# Nanobody substitutions on a bacterial reductase: a worked example

The target is 3-oxoacyl-[acyl-carrier protein] reductase from Alphaproteobacteria, an enzyme of bacterial fatty acid synthesis. The binder is a nanobody, whose three loops, CDR1 to CDR3, make most of the contacts. Residues are numbered sequentially along each chain.

Target sequence: MALTHASAAPLTPFEAVGATITMHRADIRKPEDVAGVFDTVAASHGRAPDCVVANAGINVPPGPMASFPDERFRDLVEVNIVGAFNVLKAAAANVADGGTIIGLTTSLVRVAAPGLGPYSATKAAVECLLRSMSKELAGRKVRVNGVAPGPVDTDLFRSGKDEAAIQRSAAMNPFNRVGAPQEVAEVVSFLASDKASWVHGQIVQPNGGLV

Starting design: QVQLVESGGGLVQAGGSLRLSCAASGNIYGLNSVGWYRQTPGSQRELVATIARIGPGRAGNTNYVDSVKGRFTISGDNAKNTVYLQMSSLKPEDTAVYYCNLLQLGMDGLPDEEYWGQGTQVTVSS

Here is the predicted structure of the unmutated complex.
Amino acid sequence: MALTHASAAPLTPFEAVGATITMHRADIRKPEDVAGVFDTVAASHGRAPDCVVANAGINVPPGPMASFPDERFRDLVEVNIVGAFNVLKAAAANVADGGTIIGLTTSLVRVAAPGLGPYSATKAAVECLLRSMSKELAGRKVRVNGVAPGPVDTDLFRSGKDEAAIQRSAAMNPFNRVGAPQEVAEVVSFLASDKASWVHGQIVQPNGGLV
Amino acid sequence: QVQLVESGGGLVQAGGSLRLSCAASGNIYGLNSVGWYRQTPGSQRELVATIARIGPGRAGNTNYVDSVKGRFTISGDNAKNTVYLQMSSLKPEDTAVYYCNLLQLGMDGLPDEEYWGQGTQVTVSS
């Protein structure tokens, strides 16, 4: 499992029988840094990874399309599109035959909220890459899927908020609560497991019915 | 950069009704929540009711503090960018300054921005 540059959201480790989970920081805009992560994994384990989780990106302040700052959008593209491309390219080259690749995106792709278009577009690009890769890697029996969470109750989500603000965020979805990190981690664990042998090329949205 | 203007307060007899309005203007983006708070002198502001706003024409859940459930209703008119608090069966205990609050929410955990109106007085006489 690779944890990318600028990600502040901690993922709860998940368990799978026979799995080794490692987390790495890299500047994913730099292909050589991404290659270095996979080289380290190969050296440490003596074999190709059987599951790669790509969880990388930045967010920026929202804004209207008509006046969205050019440099802010270019920053999004460099990390969220170019960076994700670098990670997925390396994952496709390095994952073991019969393995799996999981990309984390966002339910915001489908929420279509005003002011979030530039960010959401970069995550939609990742979903497109994942779906295309799924067709290419099927011959190696590598499953490729995406996970597009809604809001998750993490230390970062809670930062600067009191309980009233947290509840107001929770009210966005029908269950009137924010998802737990383990609820997303269980979806990732399922997709990484043999129980998901017929789940391929899908974007799964653990979002409590937000969309 | 967001401005909130409350209106509709005033003096009313116990058992009566008032409708408060919160007109919002400025750069309102993303997912947001509009809330009504109230405050009496010497006390902290108390959250009364909230409405989640997912985008134009889409609303999430509403929530209320127990003391107003069944008496107050929060609703929105996204075309006017206005949120209402319909207050019925008013009690002297509801006497307070009522403040509109807008919370802009980041779903990725980025810092949220919070805005307050100037407040409108509600006085319920016995």

The structures and the changes in binding described here were both computed by a model from predicted interfaces; none was measured.

In the starting design, CDR1 lay along target loops containing Pro62, Gly63, Pro64, Pro114 and Gly115. Binder Tyr29 covered that surface, while the backbone of Gly30 hydrogen-bonded to the backbone of Pro114. Nearby, Ser33 and Asn101 each hydrogen-bonded to target Arg168 through both backbone and side chain. Leu31, Ala52, Ile54 and Leu105 gathered around target Met172, and Leu103 lay against Ala165 and Arg168. At the edge, framework residue Asn61 bonded to Ala171, Asn173 and Asn176. In CDR3, Met107 touched Leu108, and Asp108 hydrogen-bonded to Asn59.

1. The first mutant carried two CDR3 substitutions, Asn101→Lys and Gly109→Ile, and was predicted to bind far more weakly than the starting design, which was therefore kept. Asn101 had held Arg168 by two hydrogen bonds, whereas Gly109 had only brushed Phe157. The model found no reliable placement for the mutant, so its new contacts are unknown. Lysine would have brought a positive charge toward the positively charged Arg168, a plausible cost, but the two substitutions were not separated.

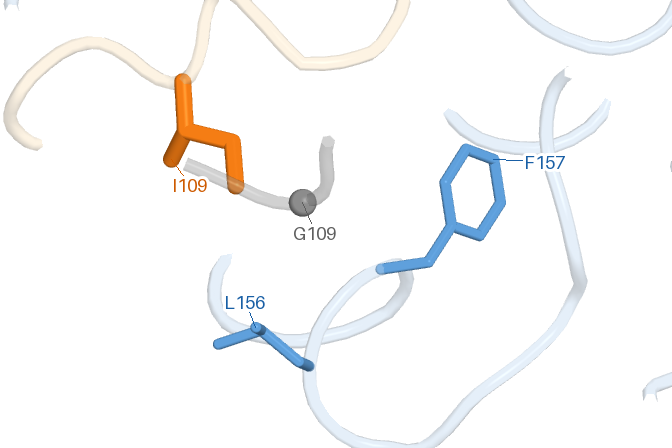
Close-up of Gly109→Ile laid onto the earlier design's pose, near target Leu156 and Phe157, with the old side chain gray, the new one orange and the target's residues blue. In every panel, a dashed line is a polar contact in that particular model; the text goes by what most predictions agree on, which may be fewer bonds.

2. Gly55→Ser in CDR2 and Gln104→Val in CDR3 were made together, and this mutant was predicted to bind more tightly than the starting design. It became the best design so far. Neither original residue had a steady contact. Ser55 now rested on target Ala113, perhaps because it offered a small side chain where glycine had none; Val104 still touched nothing steadily. Elsewhere, Met107 reached Pro62, Gly109 gained a backbone hydrogen bond to Ser169, and Pro111 met Ala165, while Asp108 lost its bond to Asn59. The gain belongs to the pair.

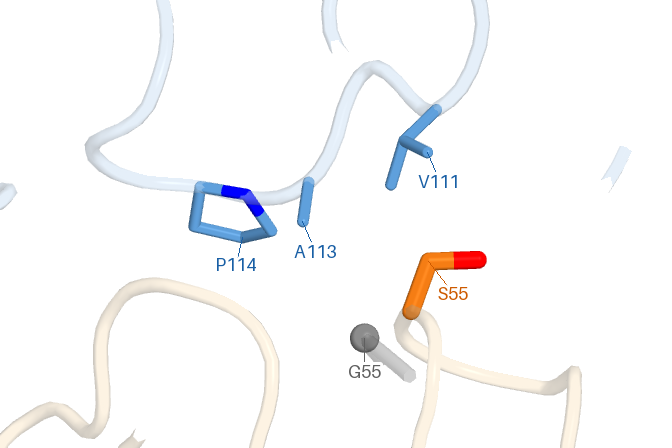
Close-up of Gly55→Ser near target Val111, Ala113 and Pro114.

3. The next mutant combined two neighboring CDR2 substitutions, Ile54→Tyr and Ser55→Thr. It was predicted to bind more weakly than the best design so far, and both were dropped. Ile54 had packed against Met172 and Leu210; Tyr54 turned instead to Ala113 and Pro114, the area Ser55 had occupied, and Thr55 made only slight contact with Met172 and Leu210. Asn61 also lost its backbone bond to Ala171. The larger, more polar tyrosine probably suited the nonpolar Met172 and Leu210 less well than isoleucine had.

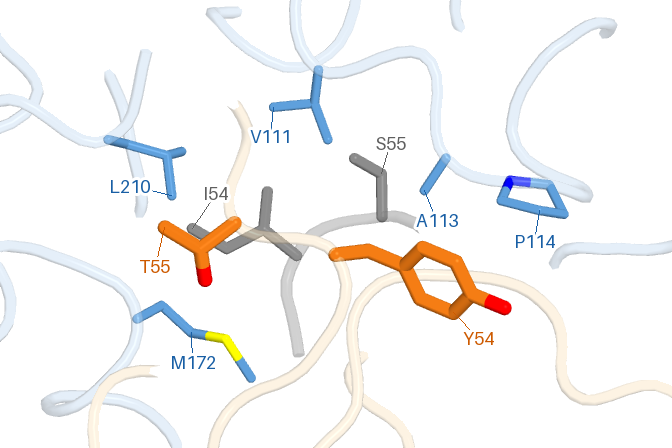
Close-up of Ile54→Tyr and Ser55→Thr near target Val111, Ala113, Pro114, Met172 and Leu210.

4. Ser33→Gly in CDR1 was tried with Ser55→Thr, and binding was again predicted to be weaker than in the best design so far, which stayed unchanged. Ser33 had gripped Arg168 with backbone and side chain; Gly33 kept only the backbone bond, as expected of a residue with no side chain. Thr55 lost the contact with Ala113. The whole binder also shifted, bringing Tyr29 onto Pro62 and Gly63 but costing Asn61 its bond to Ala171, so the loss cannot be pinned on one position.

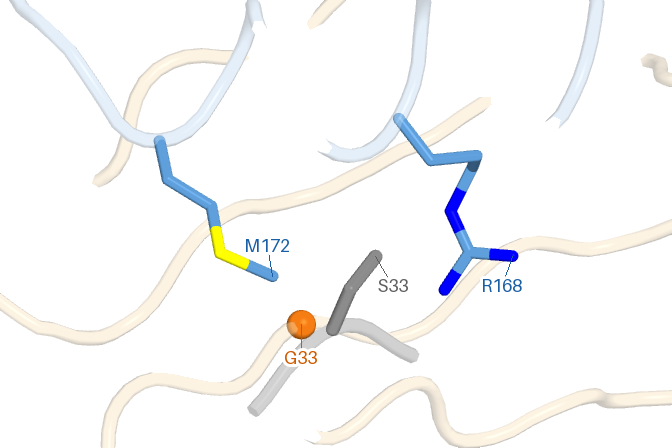
Close-up of Ser33→Gly near target Arg168 and Met172.

5. Ser33→Glu was paired with Pro111→Val in CDR3. The mutant was predicted to bind far more weakly than the best design so far and was set aside. Ser33 had its bonds to Arg168, and Pro111 had lain against Lys161 and Ala165. No dependable pose emerged for the mutant. Glutamate's negative charge might have been expected to suit Arg168, so charge does not account for the result; the side chain's greater size may have been the difficulty, though Val111 could have contributed.

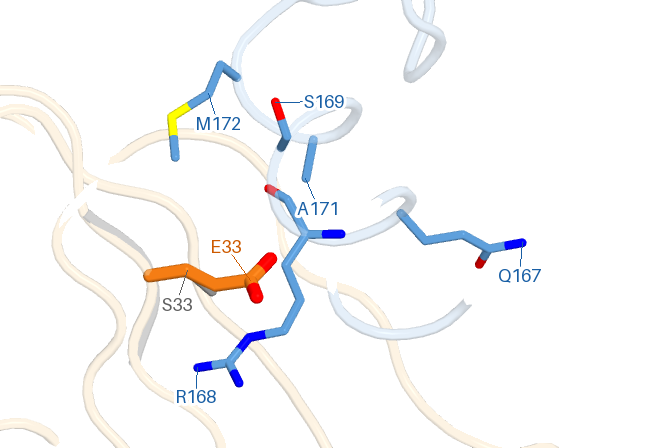
Close-up of Ser33→Glu laid onto the earlier design's pose, near target Gln167, Arg168, Ser169, Ala171 and Met172.

6. Arg53→Ile, a single CDR2 substitution, was predicted to bind more tightly than the best design so far, and it was carried forward. Both the old arginine and the new isoleucine made only marginal contact with Met172. Arg58 gained a hydrogen bond to the backbone of target Gly209, while Pro111 lost its contact with Lys161. Removing a positive charge that had no partner may have helped, but the contacts at position 53 do not explain the gain.

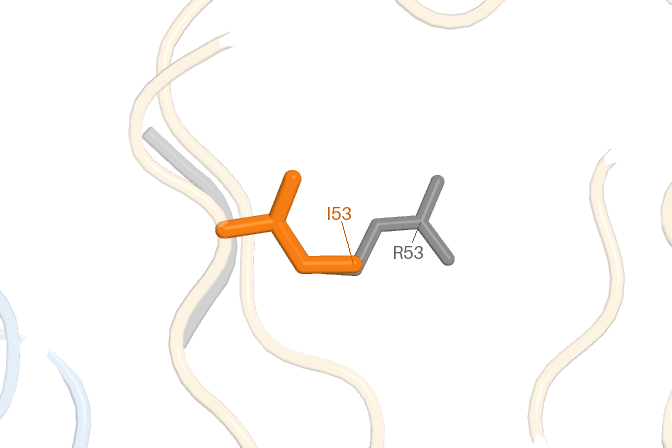
Close-up of Arg53→Ile, where no target residue is close enough to be drawn.

7. Two CDR3 substitutions, Leu103→Lys and Met107→Trp, gave a mutant predicted to bind far more weakly than the best design so far, so neither was retained. Leu103 had packed on Ala165 and Arg168, and Met107 had been surrounded by Asn59, Pro62, Leu108, Leu116 and Tyr119. The mutant had no trustworthy pose. Lys103 would have placed one positive charge near another at Arg168, a likely burden, but this pair alone cannot say how much Trp107 mattered.

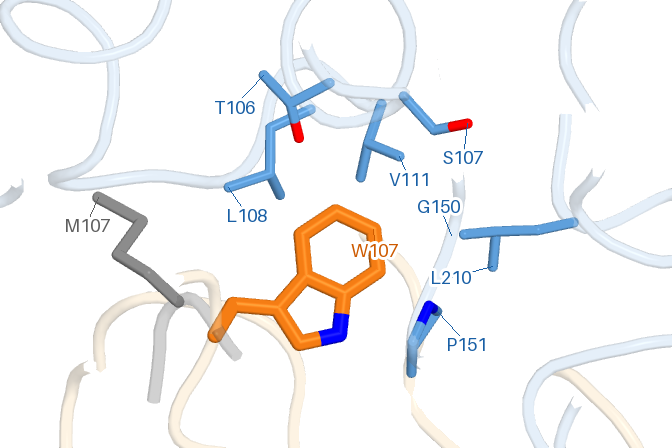
Close-up of Met107→Trp near target Thr106, Ser107, Leu108, Val111, Gly150, Pro151 and Leu210.

8. With Tyr29→Trp in CDR1 and Leu103→Gln in CDR3, predicted binding was far weaker than in the best design so far, which was kept. Tyr29 had covered Pro64, Pro114 and Gly115, while Leu103 had packed on Ala165 and Arg168. The model could not place this mutant with confidence. Glutamine is more polar than leucine and so probably a poorer match for Ala165, but the larger Trp29 may also have been at fault.

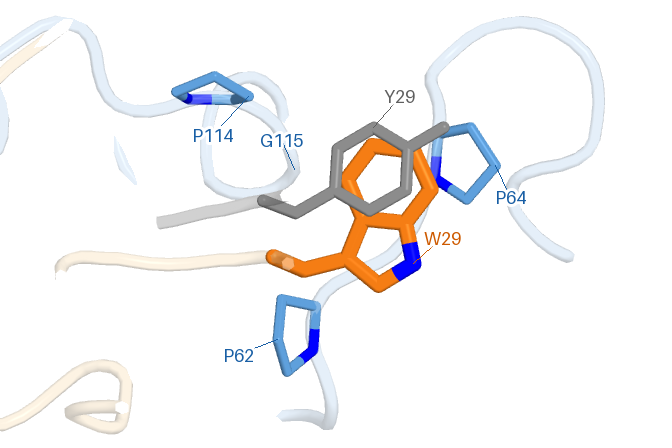
Close-up of Tyr29→Trp near target Pro62, Pro64, Pro114 and Gly115.

9. Leu105→Ile, made alone in CDR3, was predicted to bind more weakly than the best design so far and was not adopted. Both side chains packed on Ser169 and Met172. The only recorded loss was distant, the bond from Arg58 to the backbone of Gly209. The two residues are equally nonpolar and alike in size, so the contacts offer no clear reason for the preference for leucine.

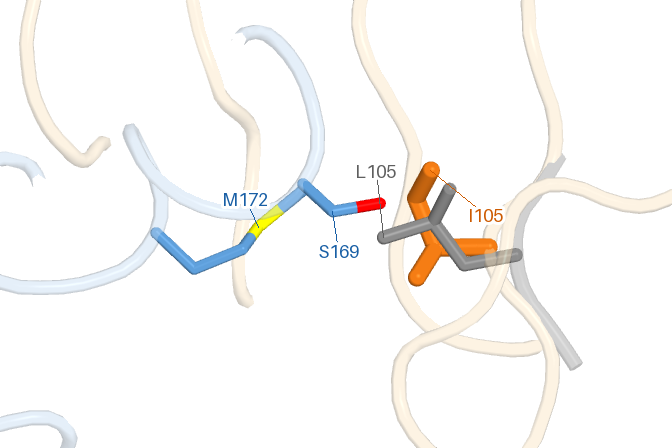
Close-up of Leu105→Ile near target Ser169 and Met172.

10. Gly30→Thr, another single substitution, lay in CDR1; the mutant was predicted to bind more weakly than the best design so far, and glycine was restored. The backbone bond to Pro114 survived, and Thr30 added a contact with Pro62. Met107, however, lost its own contact with Pro62. The added side chain may have taken space that Met107 had been using.

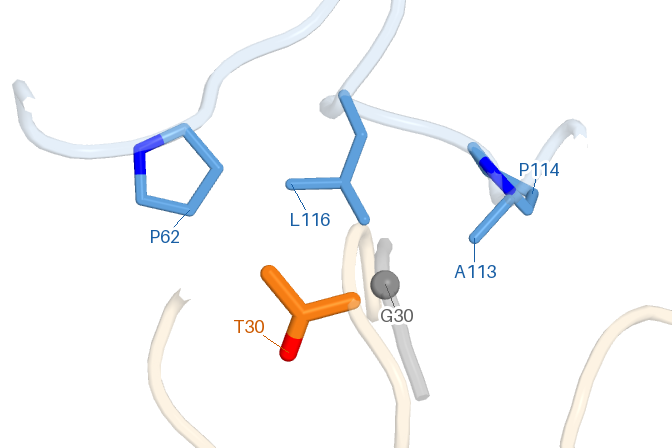
Close-up of Gly30→Thr near target Pro62, Ala113, Pro114 and Leu116.

11. Gly30→Arg and Leu31→Tyr changed adjacent CDR1 residues, and the mutant was predicted to bind far more weakly than the best design so far. Neither was kept. Gly30 had contributed its backbone bond to Pro114, and Leu31 had packed on Met172. No credible pose was found. Both replacements were much bulkier, which probably made this close-fitting stretch hard to accommodate, but their effects were not separated.

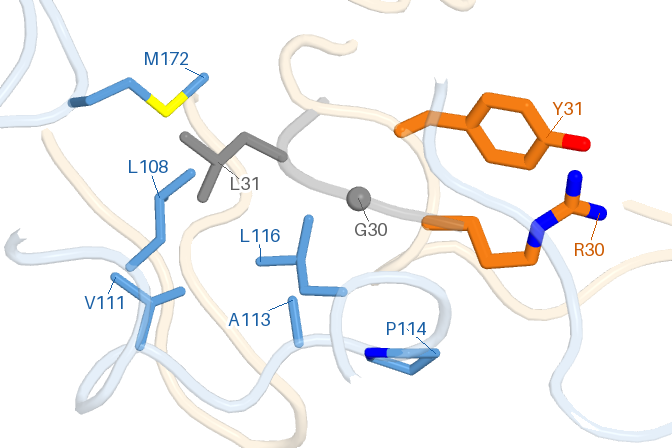
Close-up of Gly30→Arg and Leu31→Tyr laid onto the earlier design's pose, near target Leu108, Val111, Ala113, Pro114, Leu116 and Met172.

12. Leu31→Phe and Ser33→Asn were also both in CDR1. Together they were predicted to bind far more weakly than the best design so far, which remained in place. Leu31 had packed on Met172 and Ser33 had bonded to Arg168; the mutant's own contacts could not be established. Each new side chain was larger than the old, so crowding is a reasonable suspicion, with no means of dividing the blame.

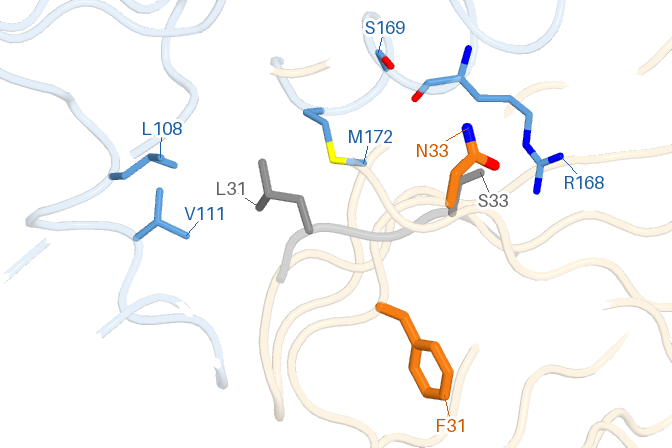
Close-up of Ser33→Asn and Leu31→Phe laid onto the earlier design's pose, near target Leu108, Val111, Arg168, Ser169 and Met172.

13. Ser55→Asp in CDR2 and Gly109→Leu in CDR3 produced a mutant predicted to bind far more weakly than the best design so far, and both were discarded. Ser55 had rested on Ala113; Asp55 had no steady contact, perhaps because a charged group gains little beside alanine. Leu109 did pack on Leu108, Gly150 and Pro151, but the backbone bond from position 109 to Ser169 disappeared. The added packing evidently did not rescue the pair.

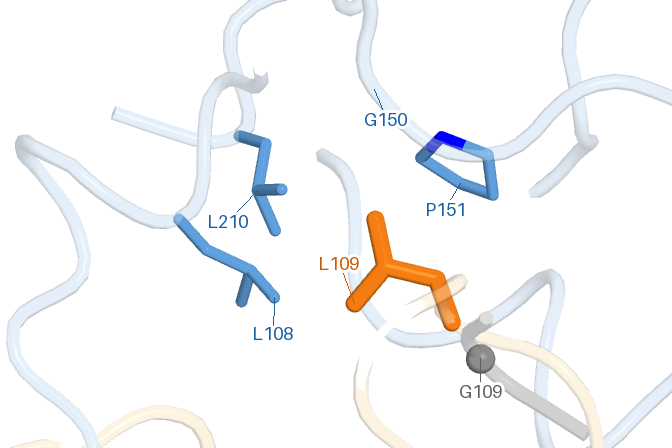
Close-up of Gly109→Leu near target Leu108, Gly150, Pro151 and Leu210.

14. Pro56→Phe in CDR2 was combined with Asp108→Asn in CDR3, and predicted binding fell far below that of the best design so far, which was retained. Pro56 had packed on Pro114, while Asp108 had only grazed Pro151. The mutant's pose was too uncertain to read. Phenylalanine's greater bulk may have been hard to fit near Pro114, but the contacts do not settle which substitution did the harm.

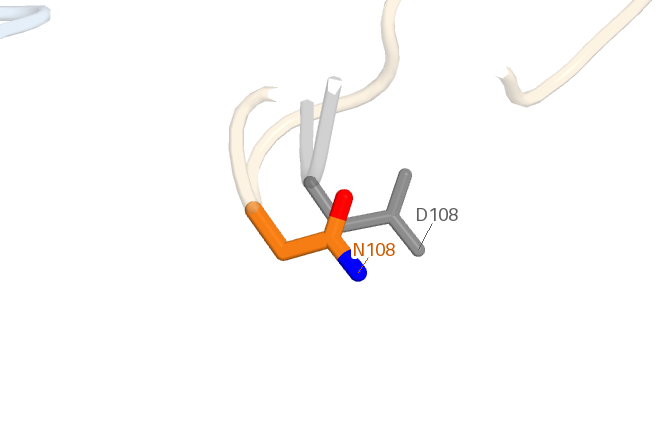
Close-up of Asp108→Asn, where no target residue is close enough to be drawn.

15. Tyr29→Ile in CDR1 and Met107→Trp in CDR3 were made together, and the mutant was predicted to bind more tightly than the best design so far, which it replaced. Tyr29 had touched Pro64, Pro114 and Gly115; Ile29 packed on Pro62 and Gly115, and Asn27 now covered Pro64. Trp107 exchanged most of Met107's contacts for Leu108, Gly150, Pro151 and Leu210, with a backbone hydrogen bond to Asn59 and a side-chain one to Thr106. The large aromatic ring, which can also hydrogen-bond, plausibly suited this mixed surface. Contacts made by Ser55, Arg58 and Gly109 were lost, and the gain belongs to the pair.

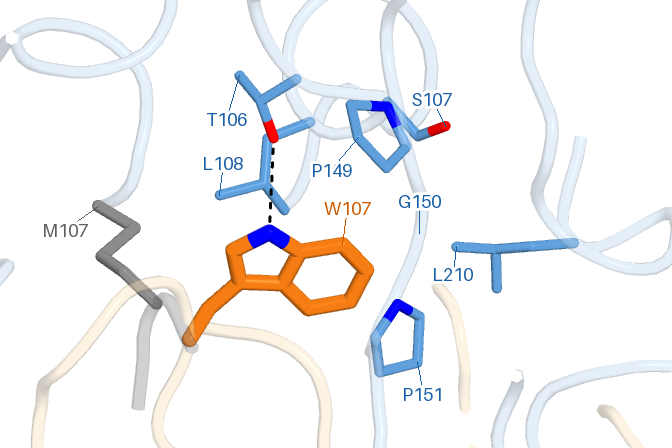
Close-up of Met107→Trp near target Thr106, Ser107, Leu108, Pro149, Gly150, Pro151 and Leu210.

The overall best design was this last mutant, carrying Tyr29→Ile, Arg53→Ile, Gly55→Ser, Gln104→Val and Met107→Trp. It was predicted to bind far more tightly than the starting design, with moderate confidence in its interface.

Final design: QVQLVESGGGLVQAGGSLRLSCAASGNIIGLNSVGWYRQTPGSQRELVATIAIISPGRAGNTNYVDSVKGRFTISGDNAKNTVYLQMSSLKPEDTAVYYCNLLVLGWDGLPDEEYWGQGTQVTVSS

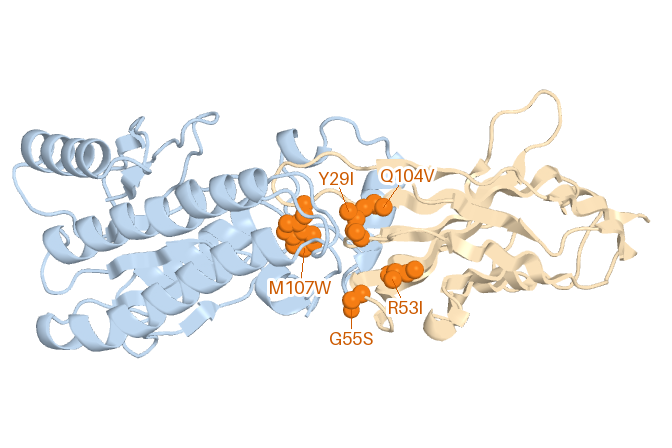
The whole final complex, with the target pale blue, the binder pale orange and the side chains that differ from the start shown as orange spheres.

What this target wants from a binder, as far as the predictions show, is a compact CDR1, a nonpolar center and a CDR3 that reaches deep into the neighboring loops. At position 30 they favor glycine, whose backbone meets Pro114: threonine alone weakened predicted binding, and arginine failed in a pair. At 33 they favor serine, small but able to hydrogen-bond to Arg168; glycine, glutamate and asparagine all did worse, though always with a partner substitution. Asn101 serves the same arginine, and lysine there is best avoided.

Around Met172, the predictions favor medium-sized nonpolar side chains: Leu31, Ile54 and Leu105. Even isoleucine at 105 was weaker, for reasons the contacts do not reveal. Leu103 belongs beside Ala165 and Arg168, where mutants with lysine or glutamine fared badly. Asn61 adds polar bonds to Ala171, Asn173 and Asn176 that are worth preserving.

Position 107 favors tryptophan when isoleucine is at 29; the same tryptophan failed alongside Lys103, so its surroundings matter. At 53, isoleucine was preferred to arginine. Serine at 55 came in with a gain, whereas threonine and aspartate appeared only in weaker mutants, though Ser55 has no listed contact in the final interface. Glycine is the safer choice at 109, since both larger replacements belonged to much weaker pairs. The main things to avoid are extra bulk in CDR1 at positions 30, 31 and 33, and added positive charge near Arg168.